# Nanobody variants against small ribosomal subunit protein uS17

The target was small ribosomal subunit protein uS17 from Ureaplasma parvum serovar 3.

Target sequence: MERSRRKVLEGLVVSDKMQKTVVVSVETKSKHPIYRKLVISHKKYHAHNDNDDAKVGDLVEITETRPLSATKNWRVSKILERAR

Starting nanobody, numbered sequentially along the chain: QVQLVETGGGLVQPGGSLRLSCTASGFTSRISIWHWVRQAPGKGLEWLSGIYSTVNRRFYADSVKGRFTISRDNAKNTLYLQMNSLQPDDTAVYFCAKEELTETDDDRVYWGQGTQVTVSS

The two are predicted to dock like this:
Amino acid sequence: MERSRRKVLEGLVVSDKMQKTVVVSVETKSKHPIYRKLVISHKKYHAHNDNDDAKVGDLVEITETRPLSATKNWRVSKILERAR
Amino acid sequence: QVQLVETGGGLVQPGGSLRLSCTASGFTSRISIWHWVRQAPGKGLEWLSGIYSTVNRRFYADSVKGRFTISRDNAKNTLYLQMNSLQPDDTAVYFCAKEELTETDDDRVYWGQGTQVTVSS
């Protein structure tokens, strides 16, 4: 049986106000010609945060999961770098 | 008031180096992304490099990777761009930009007025 591939994204934690949930800001990666790279935009993802480990400012990897709530189908899978 | 001020531009011969600085004031958010962007005469904007405010992850456009180095000093609210091996086609106005990130979709991007870099014999 083939396993499905889950999406993996990288971004900064911008909010940790809720228990077990962070908001992660992920840069929209448009492969547009040079001038469109200057449309700086981000998408916000709600991700499950085991043990409230990820904090605002941390660089994290988030991985797609089955829906955990109406707005949460991602989880923090790795903290890539802690904020200083 | 939010302000970004770039300095360090000027005239340099081909093969030379310059270091640009960008000093920020009036910003309230700790979570941001700094960027360097340039605009050559008669051309559109070209993104060059970025760095997160809270971690040391850096990003570079292929056109400048290996020649340009982005860095920051949070204590001084200052962003830097070290530019080496400059060539005439690096001639442009160089802009600092700072992207303040929020938990919603209303992120804001602030721009400086730019500093001229001219690479010529």

All structures and binding effects described here were predicted by computation, and none was measured in an experiment.

## The polar contacts of the three CDR loops

The first mutant was R57I/E103Y. In CDR2, R57 had formed a salt bridge with target E10 and touched target L59, while E103 in CDR3 had paired with target K17, hydrogen-bonded to target S15 and touched target V23. Predicted binding was weaker, so the starting design remained the running best. I57 rested against target E81 and Y103 against target S15 and V23, but these contacts apparently could not replace two salt bridges and a hydrogen bond.

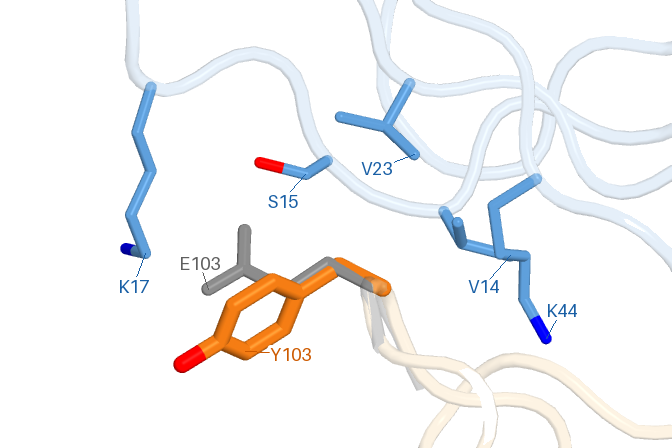
E103Y near target S15, K17 and V23, with the old side chain in gray, the new one in orange and target residues in blue. Each close-up shows one of several predicted models, with close polar atoms joined by dashes; the description keeps to bonds found in a majority of the models.

H35Y/E99T changed a CDR1 histidine lying against target I40 and a CDR3 glutamate hydrogen-bonded to target H42. The pair was computed to be favorable and became the running best. Y35 kept the I40 contact and hydrogen-bonded to target E27 and H42, while T99 still touched H42. The added polar contacts may have helped, although neither edit was tested alone.

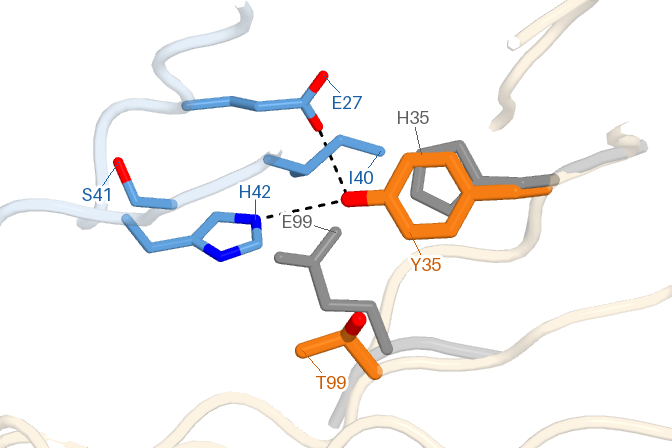
H35Y and E99T beside target E27, I40 and H42.

Y35H/R57P replaced the tyrosine bonded to target E27 and H42, along with the arginine paired with target E10. Predicted binding weakened, and the mutant was set aside. H35 retained only target I40, and P57 only target L59. Both sites had lost their polar partners, so either edit could have been responsible.

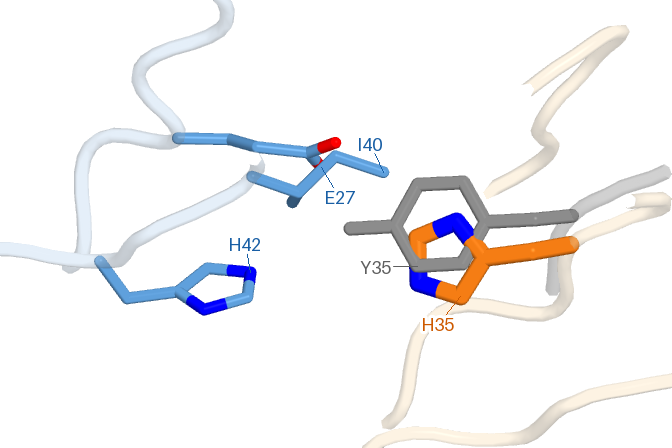
Y35H with target E27, I40 and H42.

The single edit L101I altered a CDR3 leucine that touched target V14 and H42. It was computed to be unfavorable. I101 reached V14 but not H42, and binder E103 lost contact with target V23. Isoleucine has the same volume as leucine but branches closer to the backbone, which suggested that shape mattered here beyond hydrophobicity.

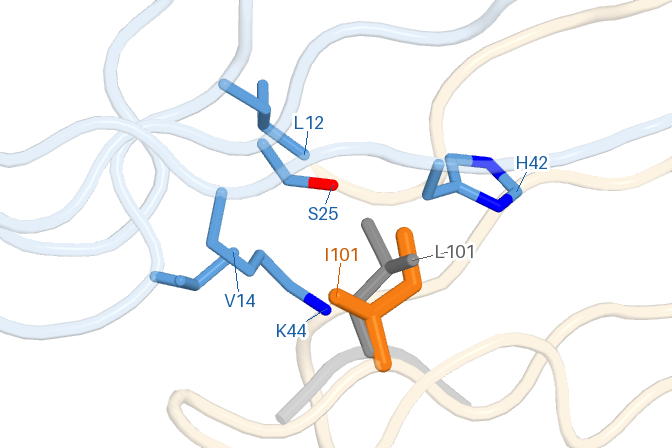
L101I among target L12, V14 and H42.

## CDR1, CDR2 and the target strands

In Y52F/V55K, both edits fell in CDR2, where Y52 had rested on target L12 and L59, and V55 on target L59 and E81. Predicted binding was far weaker. The nanobody could not be placed reliably on the target, so no new contacts could be assigned. Removing the tyrosine hydroxyl or putting a long, charged side chain beside target L59 might each have been costly.

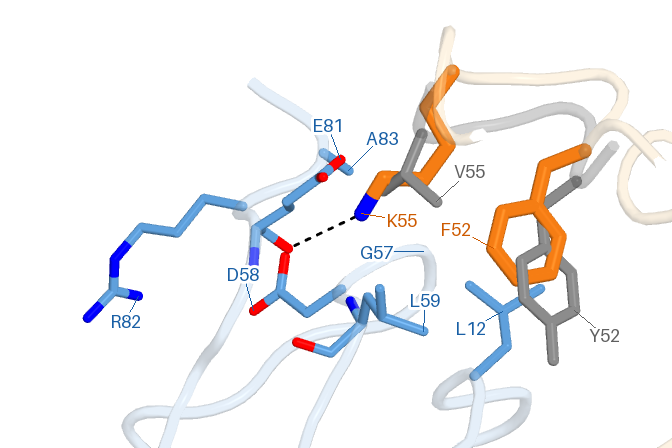
Y52F and V55K with target L12, L59 and E81.

I31V/D105G shortened a CDR1 residue that touched target L12 and V56 in the running best, and removed a CDR3 side chain that only grazed target K44. Predicted binding was about the same, and neither edit was kept. V31 held L12 alone, G105 stayed at the margin, and binder T104 lost its backbone hydrogen bond to K44. The lost contacts seemed to contribute little.

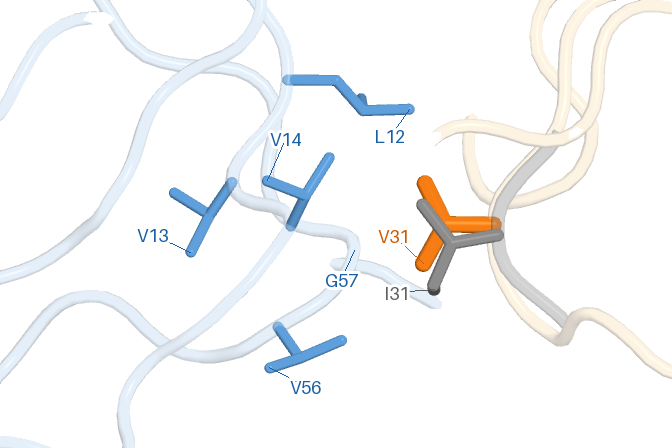
I31V near target L12, V14 and V56.

Y35N put a smaller polar residue in place of the tyrosine that contacted target E27, I40 and H42. The edit was computed to be roughly neutral, so Y35 stayed. N35 kept a hydrogen bond to E27. Elsewhere, binder I33 met target E27, binder V109 met target I40, and binder R57 gained a backbone hydrogen bond to target E81. These adjustments may have compensated for the missing ring.

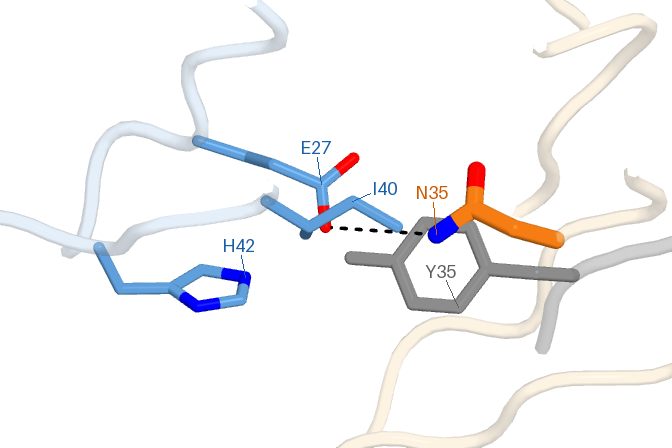
Y35N beside target E27, I40 and H42.

R30H/N56F changed an arginine that brushed target V56 and A83 and an asparagine with a backbone hydrogen bond to target E81. There was little change in predicted binding, and the running best stood. H30 made no lasting contact. F56 preserved the backbone bond, which needs no particular side chain, and leaned on target R84, while binder T54 lost target A83. Both edited positions appeared tolerant.

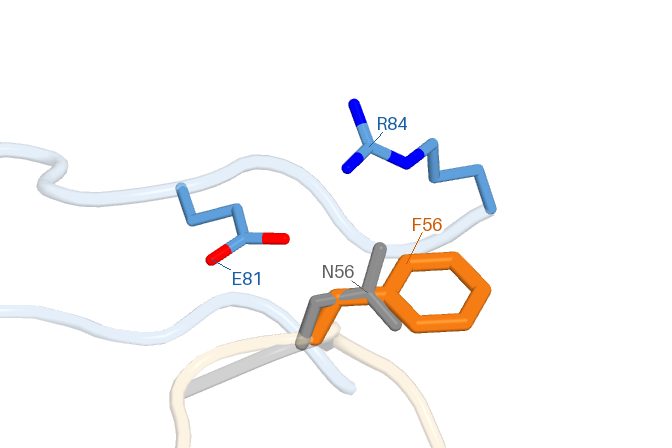
N56F with target E81 and R84.

## Around target V56, G57 and L59

I31F/V55H introduced rings where I31 had touched target L12 and V56, and V55 had touched target L59 and E81. The combination was computed to be strongly unfavorable. F31 additionally reached target G57, and H55 hydrogen-bonded to the G57 backbone and to E81 while touching target A83. However, binder T54 lost its own hold on G57 and A83. The larger residues probably gained their contacts by displacing this neighbor.

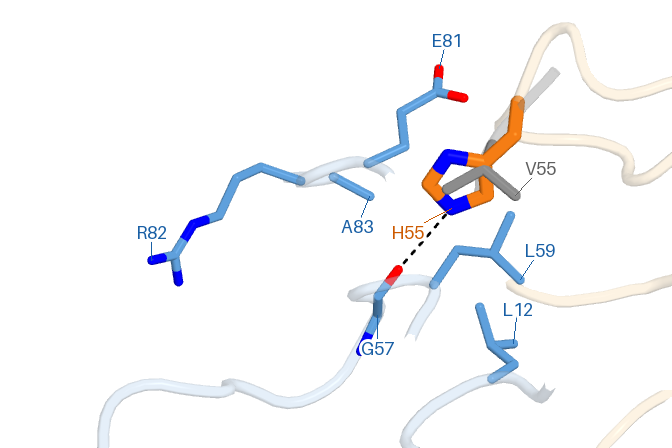
V55H among target G57, L59, E81 and A83.

T54N/D105Q edited that threonine, which hydrogen-bonded to the backbones of target G57 and R84 and touched target A83, together with the aspartate at the edge of target K44. Predicted binding was weaker. N54 kept both hydrogen bonds but traded A83 for target L12, Q105 settled against K44, and binder E103 lost target V23. A poorer fit at position 54 was plausible, though the contacts did not settle the cause.

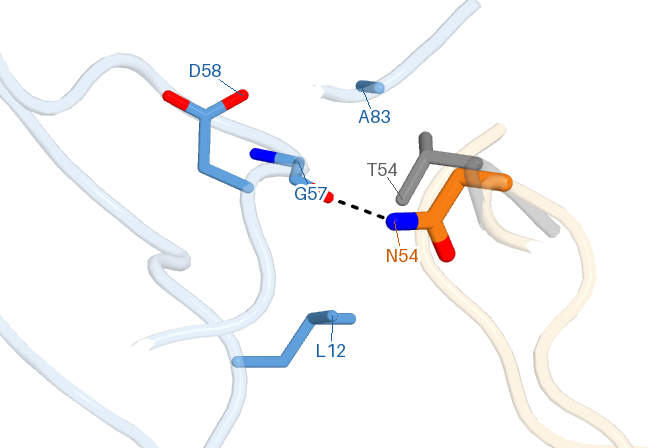
T54N near target L12, G57 and A83.

V55L/L101A enlarged the valine beside target L59 and E81 and trimmed the leucine beside target V14 and H42. This mutant had much weaker predicted binding. L55 kept the same partners, whereas A101 lost H42 and binder E103 lost target V23. These losses echoed L101I, although crowding at position 55 could also have contributed.

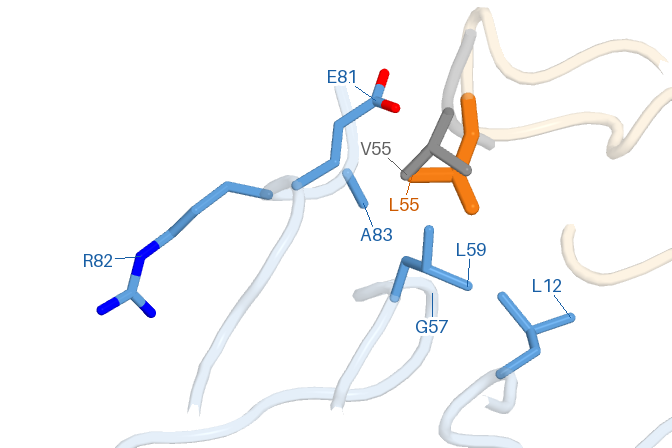
V55L beside target L59 and E81.

I31L/Y35N reshaped the isoleucine on target L12 and V56 and again replaced the tyrosine on target E27, I40 and H42. Predicted binding was stronger, and both edits entered the running best. L31 touched target V14 and V56, and N35 hydrogen-bonded to E27. Binder I33, R57 and F59 gained contacts with target E27, E81 and E10, respectively, while binder L101 lost target V14 and binder E103 lost target V23. Because Y35N alone had been neutral, the gain probably came from the fit of leucine at position 31, at least alongside N35.

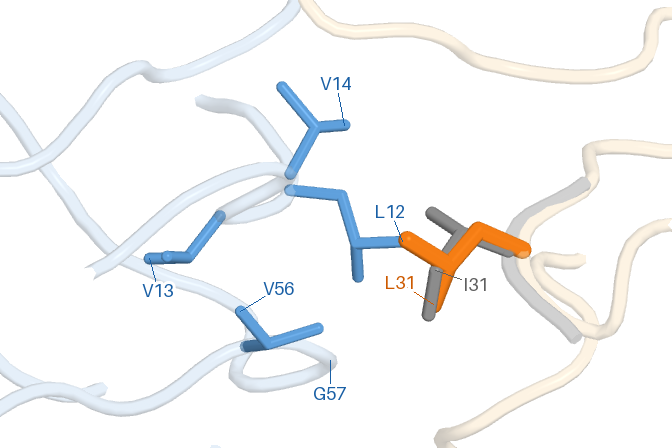
I31L among target L12, V14 and V56.

## From target K44 across to the acidic residues

L101I/D107G changed two CDR3 residues: L101, now against target L12 and H42, and D107, which formed a salt bridge with target K44. The pair was computed to be highly unfavorable. I101 touched only target V14, and G107 had no stable partner. Losing the salt bridge likely added to the penalty already seen for isoleucine, although the background had changed since that test.

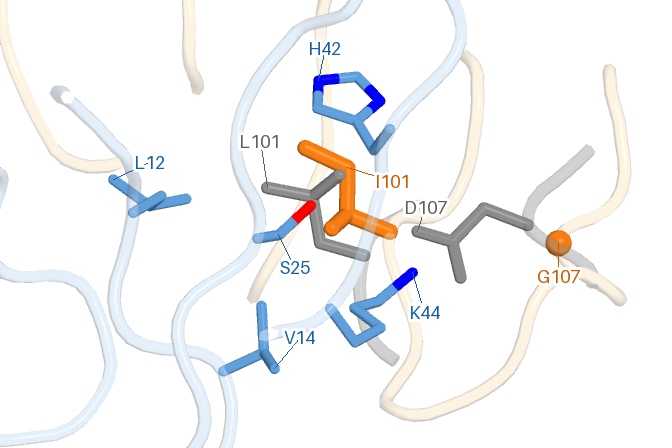
L101I and D107G with target L12, V14, H42 and K44.

In N35H/T104D, the original asparagine had hydrogen-bonded to target E27, and the threonine had made a backbone hydrogen bond to target K44. Predicted binding became weaker. Both bonds survived, H35 took up contact with target I40 as binder V109 lost it, and binder L101 regained target V14. These contacts offered no clear explanation, and a bond to E27 evidently did not guarantee a favorable prediction.

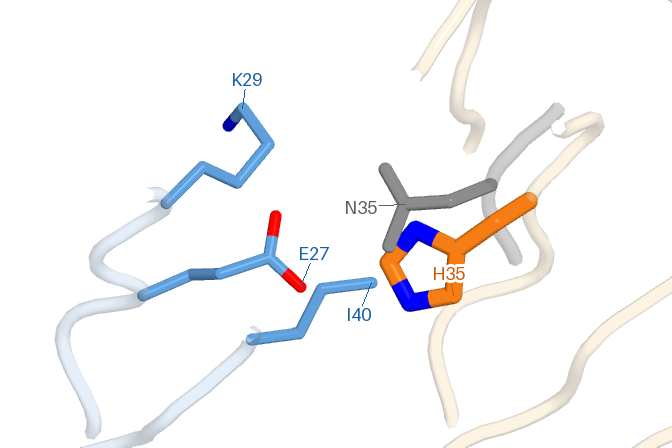
N35H near target E27, K29 and I40.

T54F/F59R replaced the threonine bonded to the backbones of target G57 and R84 and the phenylalanine resting on target E10. The result was far weaker predicted binding. F54 kept the R84 bond and touched target A83 but lost G57. R59 formed a salt bridge with target E27, yet sat near the like charge of target K29. Framework residues V37 and L45 also lost target L38, and binder V109 lost target I40, suggesting a disturbance well beyond the edited sites.

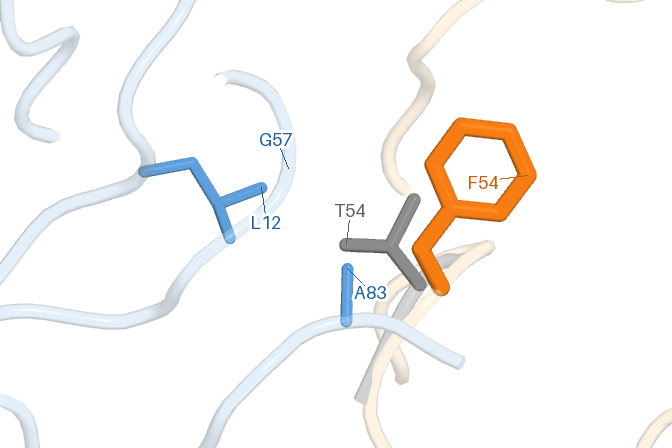
T54F beside target L12, G57 and A83.

T99S/V109A reduced two CDR3 side chains, which had touched target H42 and I40, respectively. Predicted binding was essentially unchanged, and the edits were not carried forward. S99 still met H42, while A109 made no consistent contact. The contact between binder V109 and target I40 therefore seemed dispensable.

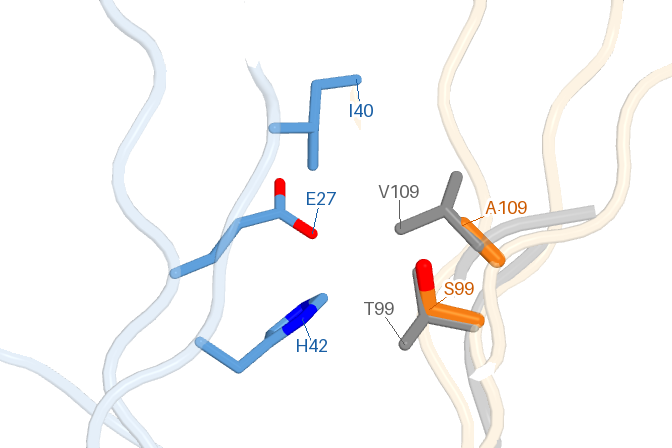
T99S and V109A with target E27, I40 and H42.

N35H/V55E altered the asparagine bonded to target E27 and the valine against target L59 and E81. It was computed to be very unfavorable. H35 touched target I40 without bonding to E27, binder F59 lost target E10, and binder W111 lost target I40. E55 hydrogen-bonded to the backbones of target L59 and A83, but its carboxylate lay close to target D58 and E81. Charge repulsion, together with the lost contacts, probably outweighed the new bonds.

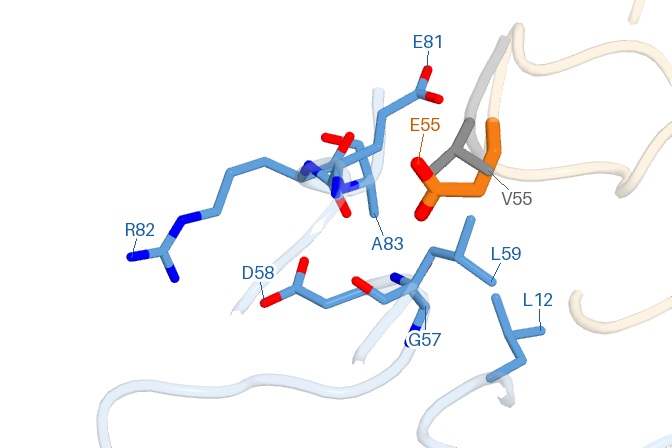
V55E among target D58, L59, E81 and A83.

## CDR1 opposite target E27

I33K placed a positive charge where isoleucine had lain against target E27. Predicted binding strengthened, making this mutant the running best. K33 preserved the contact and added a salt bridge to E27. Lysine offers both a hydrocarbon stem and a charged tip, and its attraction to E27 apparently exceeded any repulsion from nearby target K29.

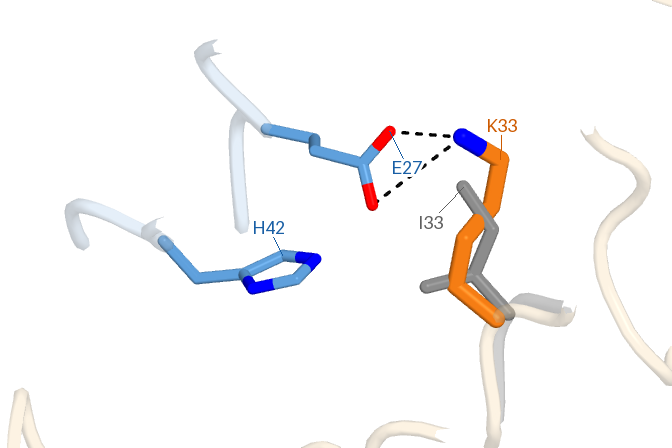
I33K with target E27 and H42.

K33Y exchanged the lysine paired with target E27 for an uncharged aromatic residue. The edit was computed to be unfavorable, and K33 was retained. Y33 lay against target E27 and H42, while binder L101 shifted from target L12 to V14. The ring's broader contact seemed to be worth less than the salt bridge.

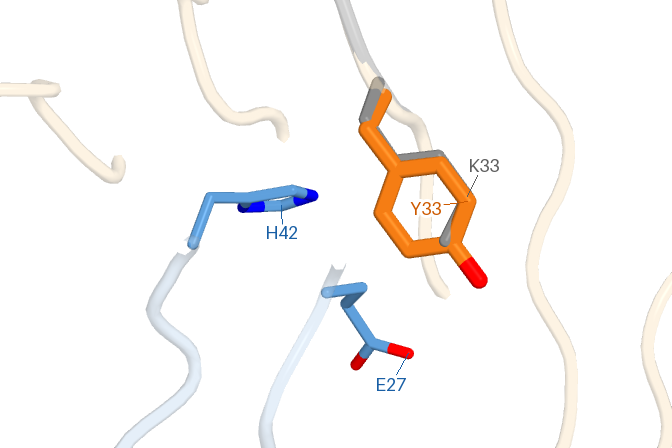
K33Y with target E27 and H42.

## The interface as a whole

The best design overall was I31L/I33K/H35N/E99T relative to the start. Its predicted binding was far stronger than that of the starting nanobody, and its interface was modelled with confidence.

Final sequence: QVQLVETGGGLVQPGGSLRLSCTASGFTSRLSKWNWVRQAPGKGLEWLSGIYSTVNRRFYADSVKGRFTISRDNAKNTLYLQMNSLQPDDTAVYFCAKTELTETDDDRVYWGQGTQVTVSS

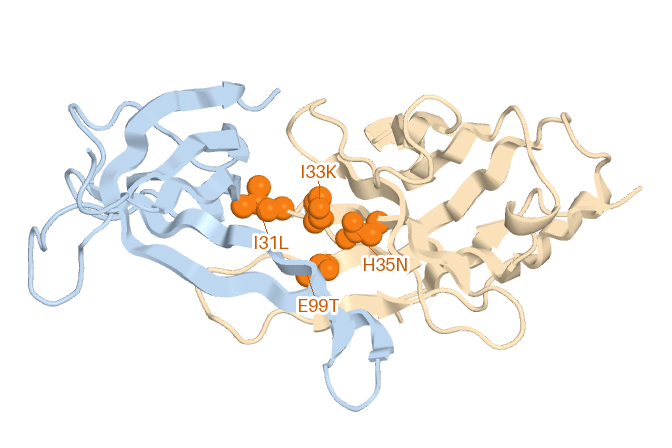
The whole final complex, with the target in pale blue, the binder in pale orange and the side chains that differ from the start as orange spheres.

In CDR1, the predictions favored leucine at position 31 against target V14 and V56, and lysine at 33 opposite target E27. Asparagine and tyrosine at 35 both hydrogen-bonded to E27 and fared similarly, whereas every return to histidine, always with a second edit, weakened predicted binding.

In CDR2, the favored arrangement kept Y52 on target L12 and L59, R57 paired with target E10, and compact residues at 54 and 55: threonine bonded to the target G57 backbone and valine against target L59. In CDR3, it kept leucine at 101 and a small residue at 99 against target H42, with acidic residues at 103 and 107 facing target K17 and K44. Hydrophobic framework residues V37, L45 and W47 covered target L38, though they were never varied.

The predictions argued against bulk at binder position 54, bulk or charge at 55, a shorter or β-branched residue at 101, and the removal of salt bridges, although much of this evidence came from paired edits. Overall, they favored side chains matched to the target in shape and charge over those that merely touched more of it.